Side-chain replacements in a minibinder against a DUF6318 protein

A tryptophan on the target, a DUF6318 domain-containing protein from Micrococcales, offers its broad aromatic ring to the first helix of a 66-residue minibinder. All structures here are computed, and the effects on binding are estimates that no experiment has tested.

Target sequence: MGAVVAVGSVVAGCTGGGDPGPSPTVEEPVVTSPSETPEPTPTETGPAKPERPAAMERDDVEGAAAAAEYFLELYPYVMATGDTVEWDAMTWTETCTFCTSVSQDAATVQDQAETFTGAQISVSNPDVGAFDDFLGGYPIIFDFEQTPHRRVAQDGTVVSEDDGDAGRLQIDVLNREGAWLVLAVGDAE

Starting binder sequence: RRRRLRYMIKLFFYRLKAKAYIIYVELKEKYEEKNPKFFNFVKKTYKFIKNLLSYLEDQVLYRLFG

The two are predicted to dock like this:
């Protein structure tokens, strides 16, 4: 009883070469018997990669807030998957020690074959400060919430566990040549 | 109060170090390939300024709060 979803055996006819019907039967195709190969179920085993919000194309207050939120939403994705490409592209390496620490932690999780789950971040009530003419960017304060999270070693041992957090944080961003970059992330209080 | 003063001092030094790095990155993009000797001088100057600012920050915080 195979999955009949495999295209049925449409048999290309073997056309005899008799001339009474110049019927080039264009029959064809040979179909292998269906096997019970399960159709892939659309299953998401890790967090989805956040998409860049449209507002981030702006170079003003709204763009700054959108970029900051996007960067914070990348955190659980980066930790769970090790894909630091977007995170690193938005990081000013020497000024943002939080950012580089996250990139290093994500690499460690992958190098040790650990599983990271949780840590979804939501932010609200953005308070975008005045443009900083000296640095060329915006200081932004958010209220934030972070869900619980765990790191589990390959052998099932819990490496770390946290009940989550809530509070206020400050993130400093600047726009350079159309790209938003994070200068620092830290406690707002 | 003292927490606000500590924060303002840290913010002052953060801004100086961040600006120095931003300038360094701009000079690196312009000159690293075109004039390596000049860029080597820029790199040494940046490292000196960064270390000096960190040292001064530590000394100020220690004398006021330590």
């Amino acid at each position: 009883m195979g999955a009949v979803v495999a295209v049925g055996s449409v048999v290309a006819g073997c056309t005899g070469g008799g001339d009474p019907g110049p019927s080039p039967t264009v029959e064809e195709p040979v179909v292998t018997s269906p096997s019970e190969t399960p159709e892939p179920t659309p299953t998401e085993t890790g967090p989805a990669k956040p998409e860049r919000p449209a507002a981030m194309e702006r170079d003003d207050v709204e763009g700054a807030a959108a970029a900051a939120e996007y960067f914070l939403e990348l955190y659980p994705y980066v930790m769970a998957t090790g894909d630091t490409v977007e995170w690193d592209a938005m990081t000013w390496t020497e000024t943002c020690t939080f950012c580089t620490s996250v990139s290093q932690d994500a690499a460690t999780v992958q190098d040790q074959a650990e599983t990271f789950t949780g840590a979804q971040i939501s932010v609200s009530n953005p308070d975008v400060g005045a443009f900083d003419d000296f640095l060329g960017g915006y200081p932004i304060i958010f209220d934030f919430e972070q869900t619980p999270h765990r790191r589990v070693a390959q052998d099932g041992t819990v490496v770390s566990e946290d009940d989550g957090d809530a509070g206020r944080l400050q993130i400093d961003v600047l726009n350079r040549e159309g790209a938003w970059l994070v200068l620092a992330v830290g406690d707002a209080e | 109060r003292r927490r606000r003063l500590r924060y303002m001092i840290k913010l002052f030094f953060y801004r100086l170090k961040a600006k120095a790095y931003i300038i360094y990155v701009e000079l690196k993009e312009k000159y690293e390939e075109k004039n390596p000797k000049f860029f080597n001088f820029v790199k040494k100057t940046y490292k000196f300024i960064k270390n000096l600012l960190s040292y001064l920050e530590d000394q100020v915080l220690y004398r006021l709060f330590g």

Each design is made from the current lead, the best binder so far, and compared with it. The starting binder is the first lead.

1. Problem: On the binder's first helix, Tyr14 hydrogen-bonds to target Asp172 and rests against Ala184, while the binder's Ala18 grazes target Thr95 and Leu135. Does changing tyrosine 14 to methionine and alanine 18 to glutamine improve, impair or maintain predicted binding? Solution: It likely impairs binding severely, and the current lead stays. The model cannot place this design reliably. Losing the tyrosine hydroxyl or crowding position 18 could be responsible, but the pair does not separate these effects.

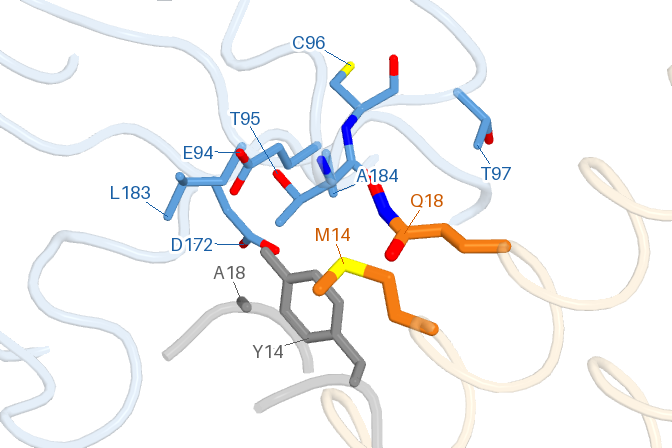
Tyrosine 14 to methionine and alanine 18 to glutamine, with old side chains gray, new ones orange, and target residues, including Thr95, Asp172 and Ala184, blue. Only one of the repeated predictions is pictured each time, with dashes for its possible hydrogen bonds; only those that persist from model to model count as bonds in the text.

2. Problem: Binder Tyr21 lies against target Trp92, Glu94 and Thr95, and Tyr46, on the binder's second helix, just reaches Glu94. In the computational model, does changing tyrosine 21 to asparagine and tyrosine 46 to asparagine tighten or loosen the complex? Solution: It loosens the modelled complex greatly, and neither replacement is kept. No dependable arrangement emerges. Asparagine is probably too small to cover the surface under Tyr21, although this design alone cannot assign the loss to either position.

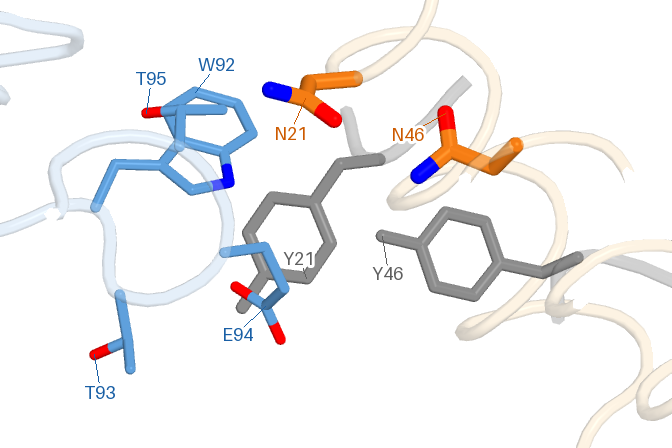
Tyrosine 21 to asparagine and tyrosine 46 to asparagine, with target Trp92, Thr93, Glu94 and Thr95.

3. Problem: Binder Val25 sits against target Trp92. How is predicted binding affected by changing valine 25 to tryptophan? Solution: Negatively, so valine stays. The binder's position becomes uncertain. Both side chains are hydrophobic, which suggests that the difficulty is fitting a large double ring into a space that suits valine.

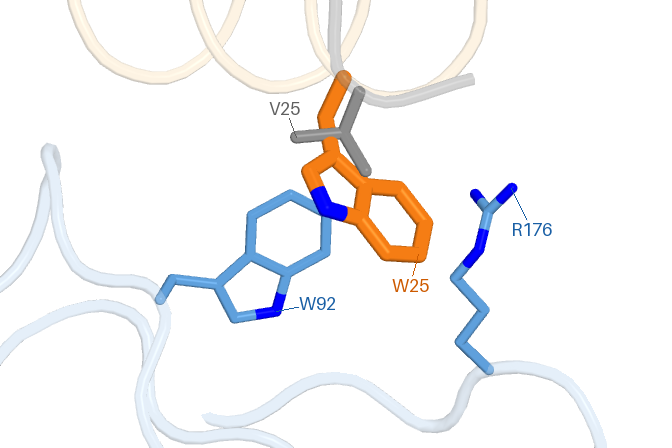
Valine 25 to tryptophan, with target Trp92 and Arg176.

4. Problem: Ser54, on the binder's second helix, has no lasting contact with the target. Estimate whether changing serine 54 to aspartate improves, impairs or maintains binding. Solution: It likely impairs binding in the model, and serine is retained. The resulting complex is uncertain, and the contacts do not explain the loss. Aspartate is generally unfavorable in mid-helix, so an effect on the binder's own fold is possible.

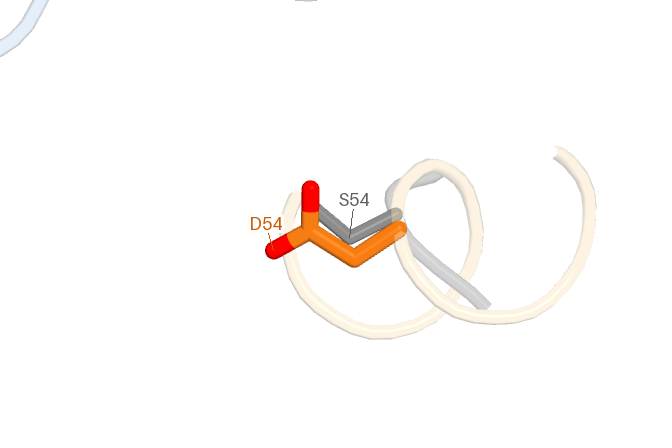
Serine 54 to aspartate, with no target residue near enough to be drawn.

5. Problem: Binder Glu29 forms a salt bridge with target Arg176 but also lies near the like charge of target Glu177. Does changing glutamate 29 to methionine tighten or loosen the modelled complex? Solution: It is predicted to loosen it greatly, and the current lead stands. The design finds no trustworthy placement. A neutral side chain removes both the attraction and the repulsion, so the salt bridge appears to be worth more than the nearby negative charge costs.

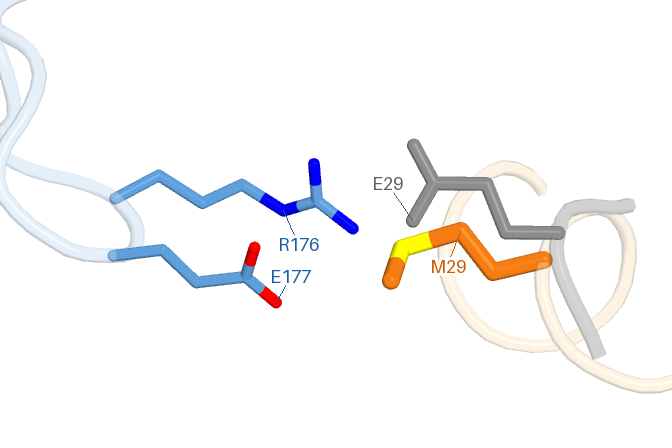
Glutamate 29 to methionine, with the variant laid onto the earlier design's pose beside target Arg176 and Glu177.

6. Problem: Binder Tyr46 makes only glancing contact with target Glu94. How is predicted binding affected by changing tyrosine 46 to asparagine alone? Solution: Positively, and this design becomes the current lead. Asn46 has no persistent target contact, but elsewhere binder Tyr7 now meets target Glu189 and binder Ile22 meets target Leu135. The gain may come from a small shift in how the binder sits, since nothing local explains it. The result also points to the Tyr21 replacement as the harmful one in design 2.

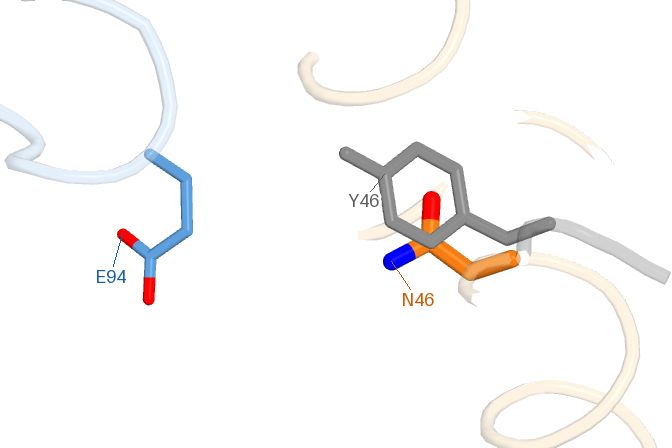
Tyrosine 46 to asparagine, with target Glu94.

7. Problem: Leu11, on the binder's first helix, makes no consistent contact with the target. Estimate whether changing leucine 11 to tyrosine improves, impairs or maintains binding. Solution: It is expected to improve binding, and Tyr11 joins Asn46 in the current lead. The new side chain hydrogen-bonds to Gln170 on a target strand. Tyrosine probably helps by carrying a hydroxyl out to a polar partner that the shorter, nonpolar leucine cannot engage.

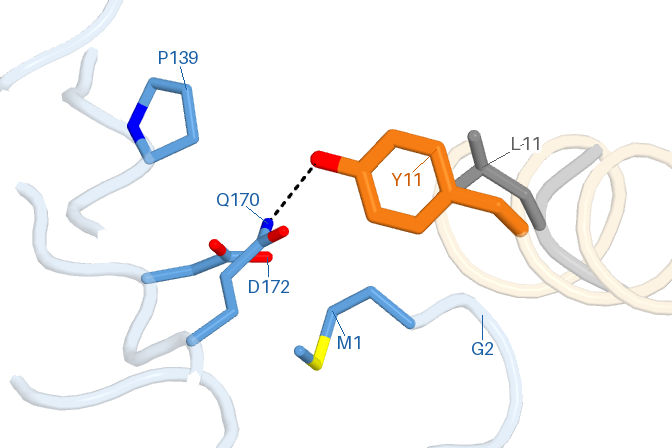
Leucine 11 to tyrosine, with target residues including Met1, Pro139, Gln170 and Asp172.

8. Problem: Binder Ala18 lightly brushes target Thr95 and Leu135. In the computational model, does changing alanine 18 to methionine tighten or loosen the complex? Solution: It loosens the modelled complex greatly, so alanine stays. The new contacts cannot be read with confidence. The helix probably passes too close to the target here to admit a long side chain, which would also fit the result with glutamine in design 1.

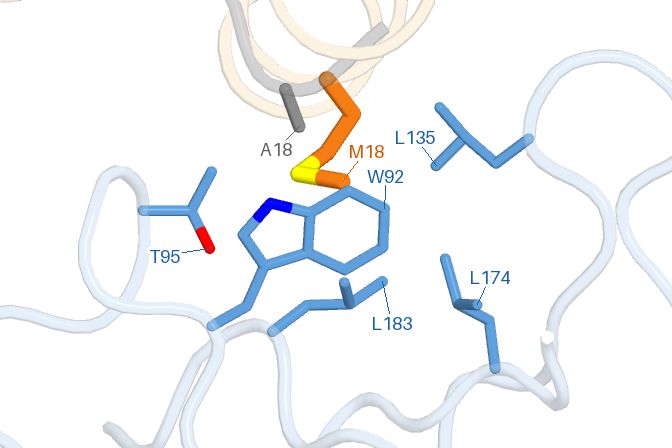
Alanine 18 to methionine, with target Trp92, Thr95, Leu135, Leu174 and Leu183.

9. Problem: Binder Tyr11 hydrogen-bonds to target Gln170. How is predicted binding affected by changing tyrosine 11 to isoleucine? Solution: Negatively, and the current lead keeps its tyrosine. Ile11, like the earlier leucine, holds no stable contact with the target. Together the two suggest that hydrophobic bulk is insufficient here and that reach and a polar tip matter.

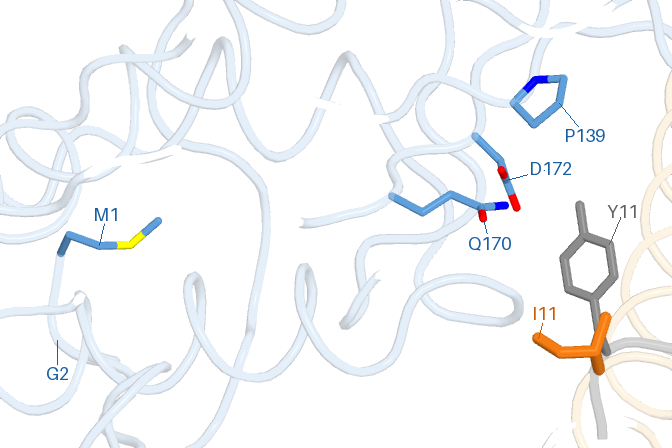
Tyrosine 11 to isoleucine, with target residues including Met1, Pro139, Gln170 and Asp172.

10. Problem: Binder Tyr14 lies against target Asp172 and Ala184 and hydrogen-bonds to the aspartate. Estimate whether changing tyrosine 14 to leucine improves, impairs or maintains binding. Solution: It likely impairs binding severely in the model, and the replacement is dropped. No reliable bound arrangement is found. Leucine, like methionine in design 1, lacks both the flat ring and a hydroxyl to donate to a carboxylate, and either loss may matter.

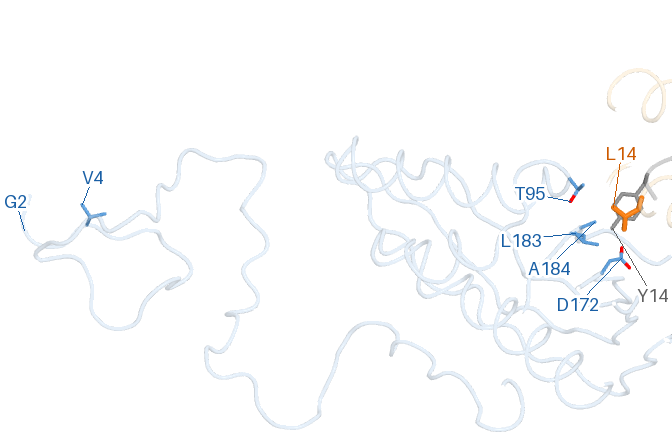
Tyrosine 14 to leucine, with target residues including Asp172, Leu183 and Ala184.

11. Problem: Binder Lys19 lies along target Phe134 and hydrogen-bonds to its backbone, while binder Ile22 nestles among target Trp92, Leu135 and Leu174. Does changing lysine 19 to threonine and isoleucine 22 to tyrosine tighten or loosen the modelled complex? Solution: It is predicted to loosen it greatly, and neither replacement is carried forward. The binder's placement is in doubt. Threonine may be too short to reach the backbone, and tyrosine too large for the hydrophobic patch, but their separate effects are unknown.

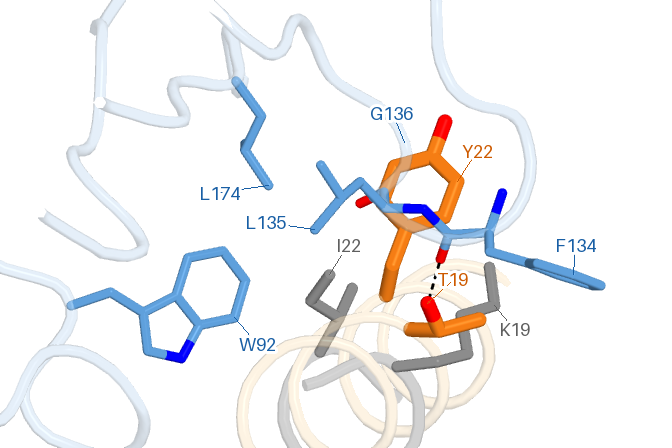
Lysine 19 to threonine and isoleucine 22 to tyrosine, with target residues including Trp92, Phe134, Leu135 and Leu174.

12. Problem: Binder Lys10 has no regular partner on the target. How is predicted binding affected by changing lysine 10 to leucine? Solution: It isn't, really, and the current lead is unchanged. Leu10 also forms no lasting contact, which probably explains why exchanging a charge for a hydrophobic group matters so little.

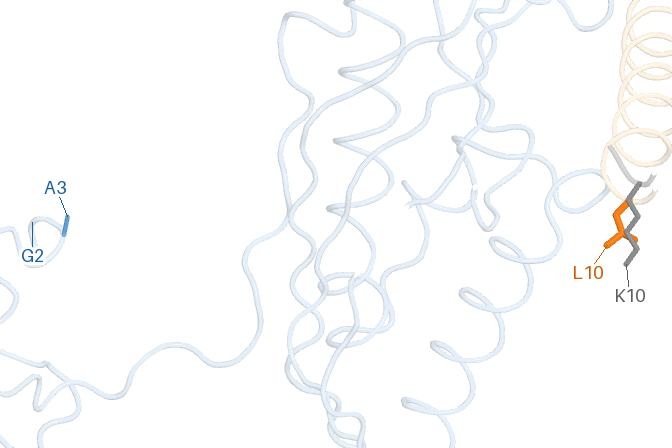
Lysine 10 to leucine, with target Gly2 and Ala3.

13. Problem: Binder Tyr21 spans target Trp92, Glu94 and Thr95. Estimate whether changing tyrosine 21 to valine improves, impairs or maintains binding. Solution: It is expected to impair binding severely, so tyrosine stays. Val21 still touches Glu94 and Thr95 but loses Trp92, and binder Ile22 parts from target Leu174. A large ring seems necessary to reach the tryptophan and keep the neighboring residue seated, consistent with the asparagine in design 2.

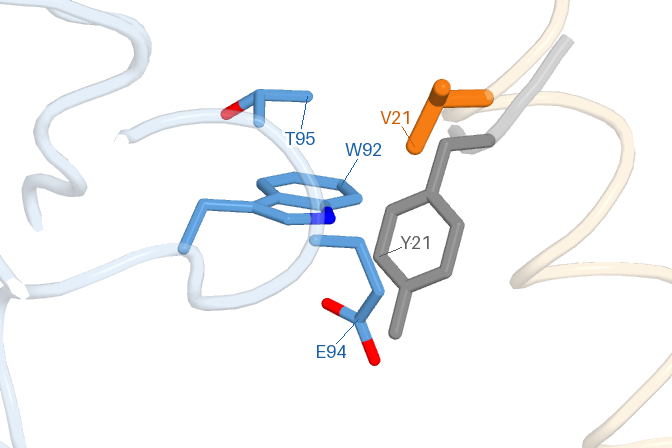
Tyrosine 21 to valine, with target Trp92, Glu94 and Thr95.

14. Problem: Binder Lys10 does not consistently touch the target. In the computational model, does changing lysine 10 to arginine tighten or loosen the complex? Solution: Neither; predicted binding is about the same, and lysine remains. Arg10 finds no firm partner either. With lysine, leucine and arginine faring alike, this position appears to contribute little to the interface.

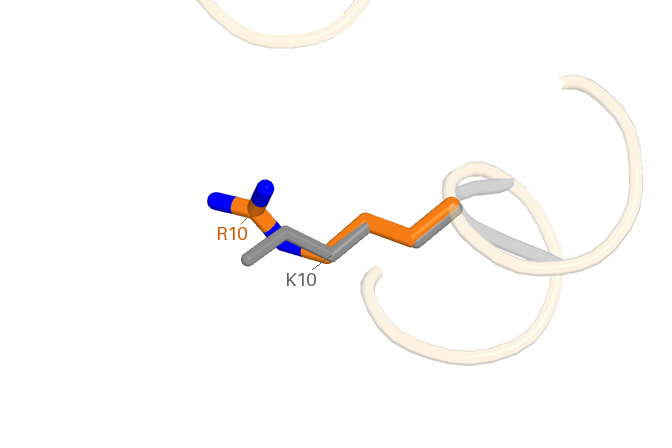
Lysine 10 to arginine, with the old binder laid onto the new pose and no target residue near enough to be drawn.

15. Problem: Neither Arg1, in the loop at the binder's start, nor binder Asn46 keeps contact with the target. How is predicted binding affected by changing arginine 1 to serine and asparagine 46 to tyrosine? Solution: Positively, and both replacements enter the current lead. Ser1 makes no lasting contact, while the restored Tyr46 now rests against target Glu94 and hydrogen-bonds to it. That interaction may help, but neither replacement is tested alone in this background. Tyr46 only grazes Glu94 in the starting binder, where its removal is favorable, so its value may depend on the rest of the sequence, which now includes Tyr11 and Ser1.

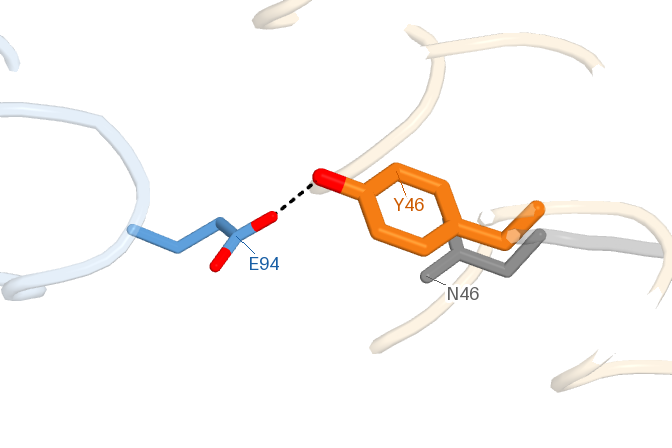
Asparagine 46 to tyrosine, with target Glu94.

Design 15 is the best overall, with a confidently modelled interface and far better predicted binding than the starting binder. Because position 46 returns to tyrosine, its only net replacements are arginine 1 to serine and leucine 11 to tyrosine.

Final binder sequence: SRRRLRYMIKYFFYRLKAKAYIIYVELKEKYEEKNPKFFNFVKKTYKFIKNLLSYLEDQVLYRLFG

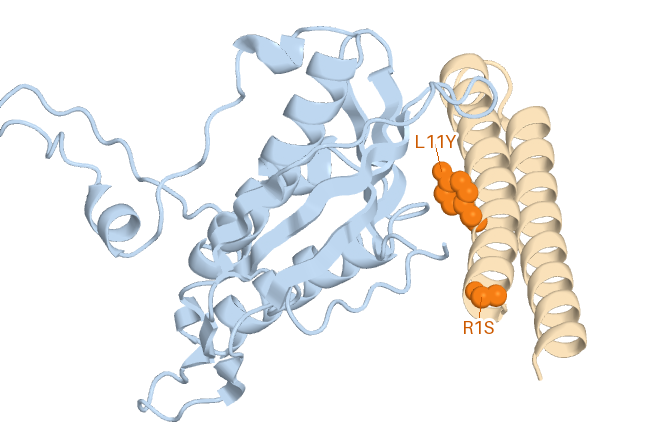
The whole final complex, with the target pale blue, the binder pale orange, and side chains that differ from the start as orange spheres.

The predictions favor a binder whose first helix fits closely around target Trp92, with a large aromatic ring at binder position 21 and moderate hydrophobic side chains such as Ile22 and Val25. They also favor tyrosines at binder positions 11 and 14: in the final model, Tyr11 hydrogen-bonds to target Gln170 and Asp172, and Tyr14 to Asp172. Position 18 fares best small, and position 29 with an acid facing target Arg176.

Other contacts in the final model are not tested individually. Binder Tyr7 touches target Met1 and Glu189 and hydrogen-bonds to Gln170. Binder Arg15, Leu16 and Lys19 gather around target Phe134, with Arg15 also forming a salt bridge to target Asp132. On the second helix, binder Lys50 pairs with target Glu94. Binder Tyr46 engages the same glutamate, though its benefit seems to depend on context.

Binder position 10 tolerates both replacements tried. The predictions argue against adding bulk at positions 18 and 25, trading the tyrosines at 11, 14 and 21 for smaller nonaromatic residues, removing the charge at 29, placing aspartate at 54, or combining threonine at 19 with tyrosine at 22.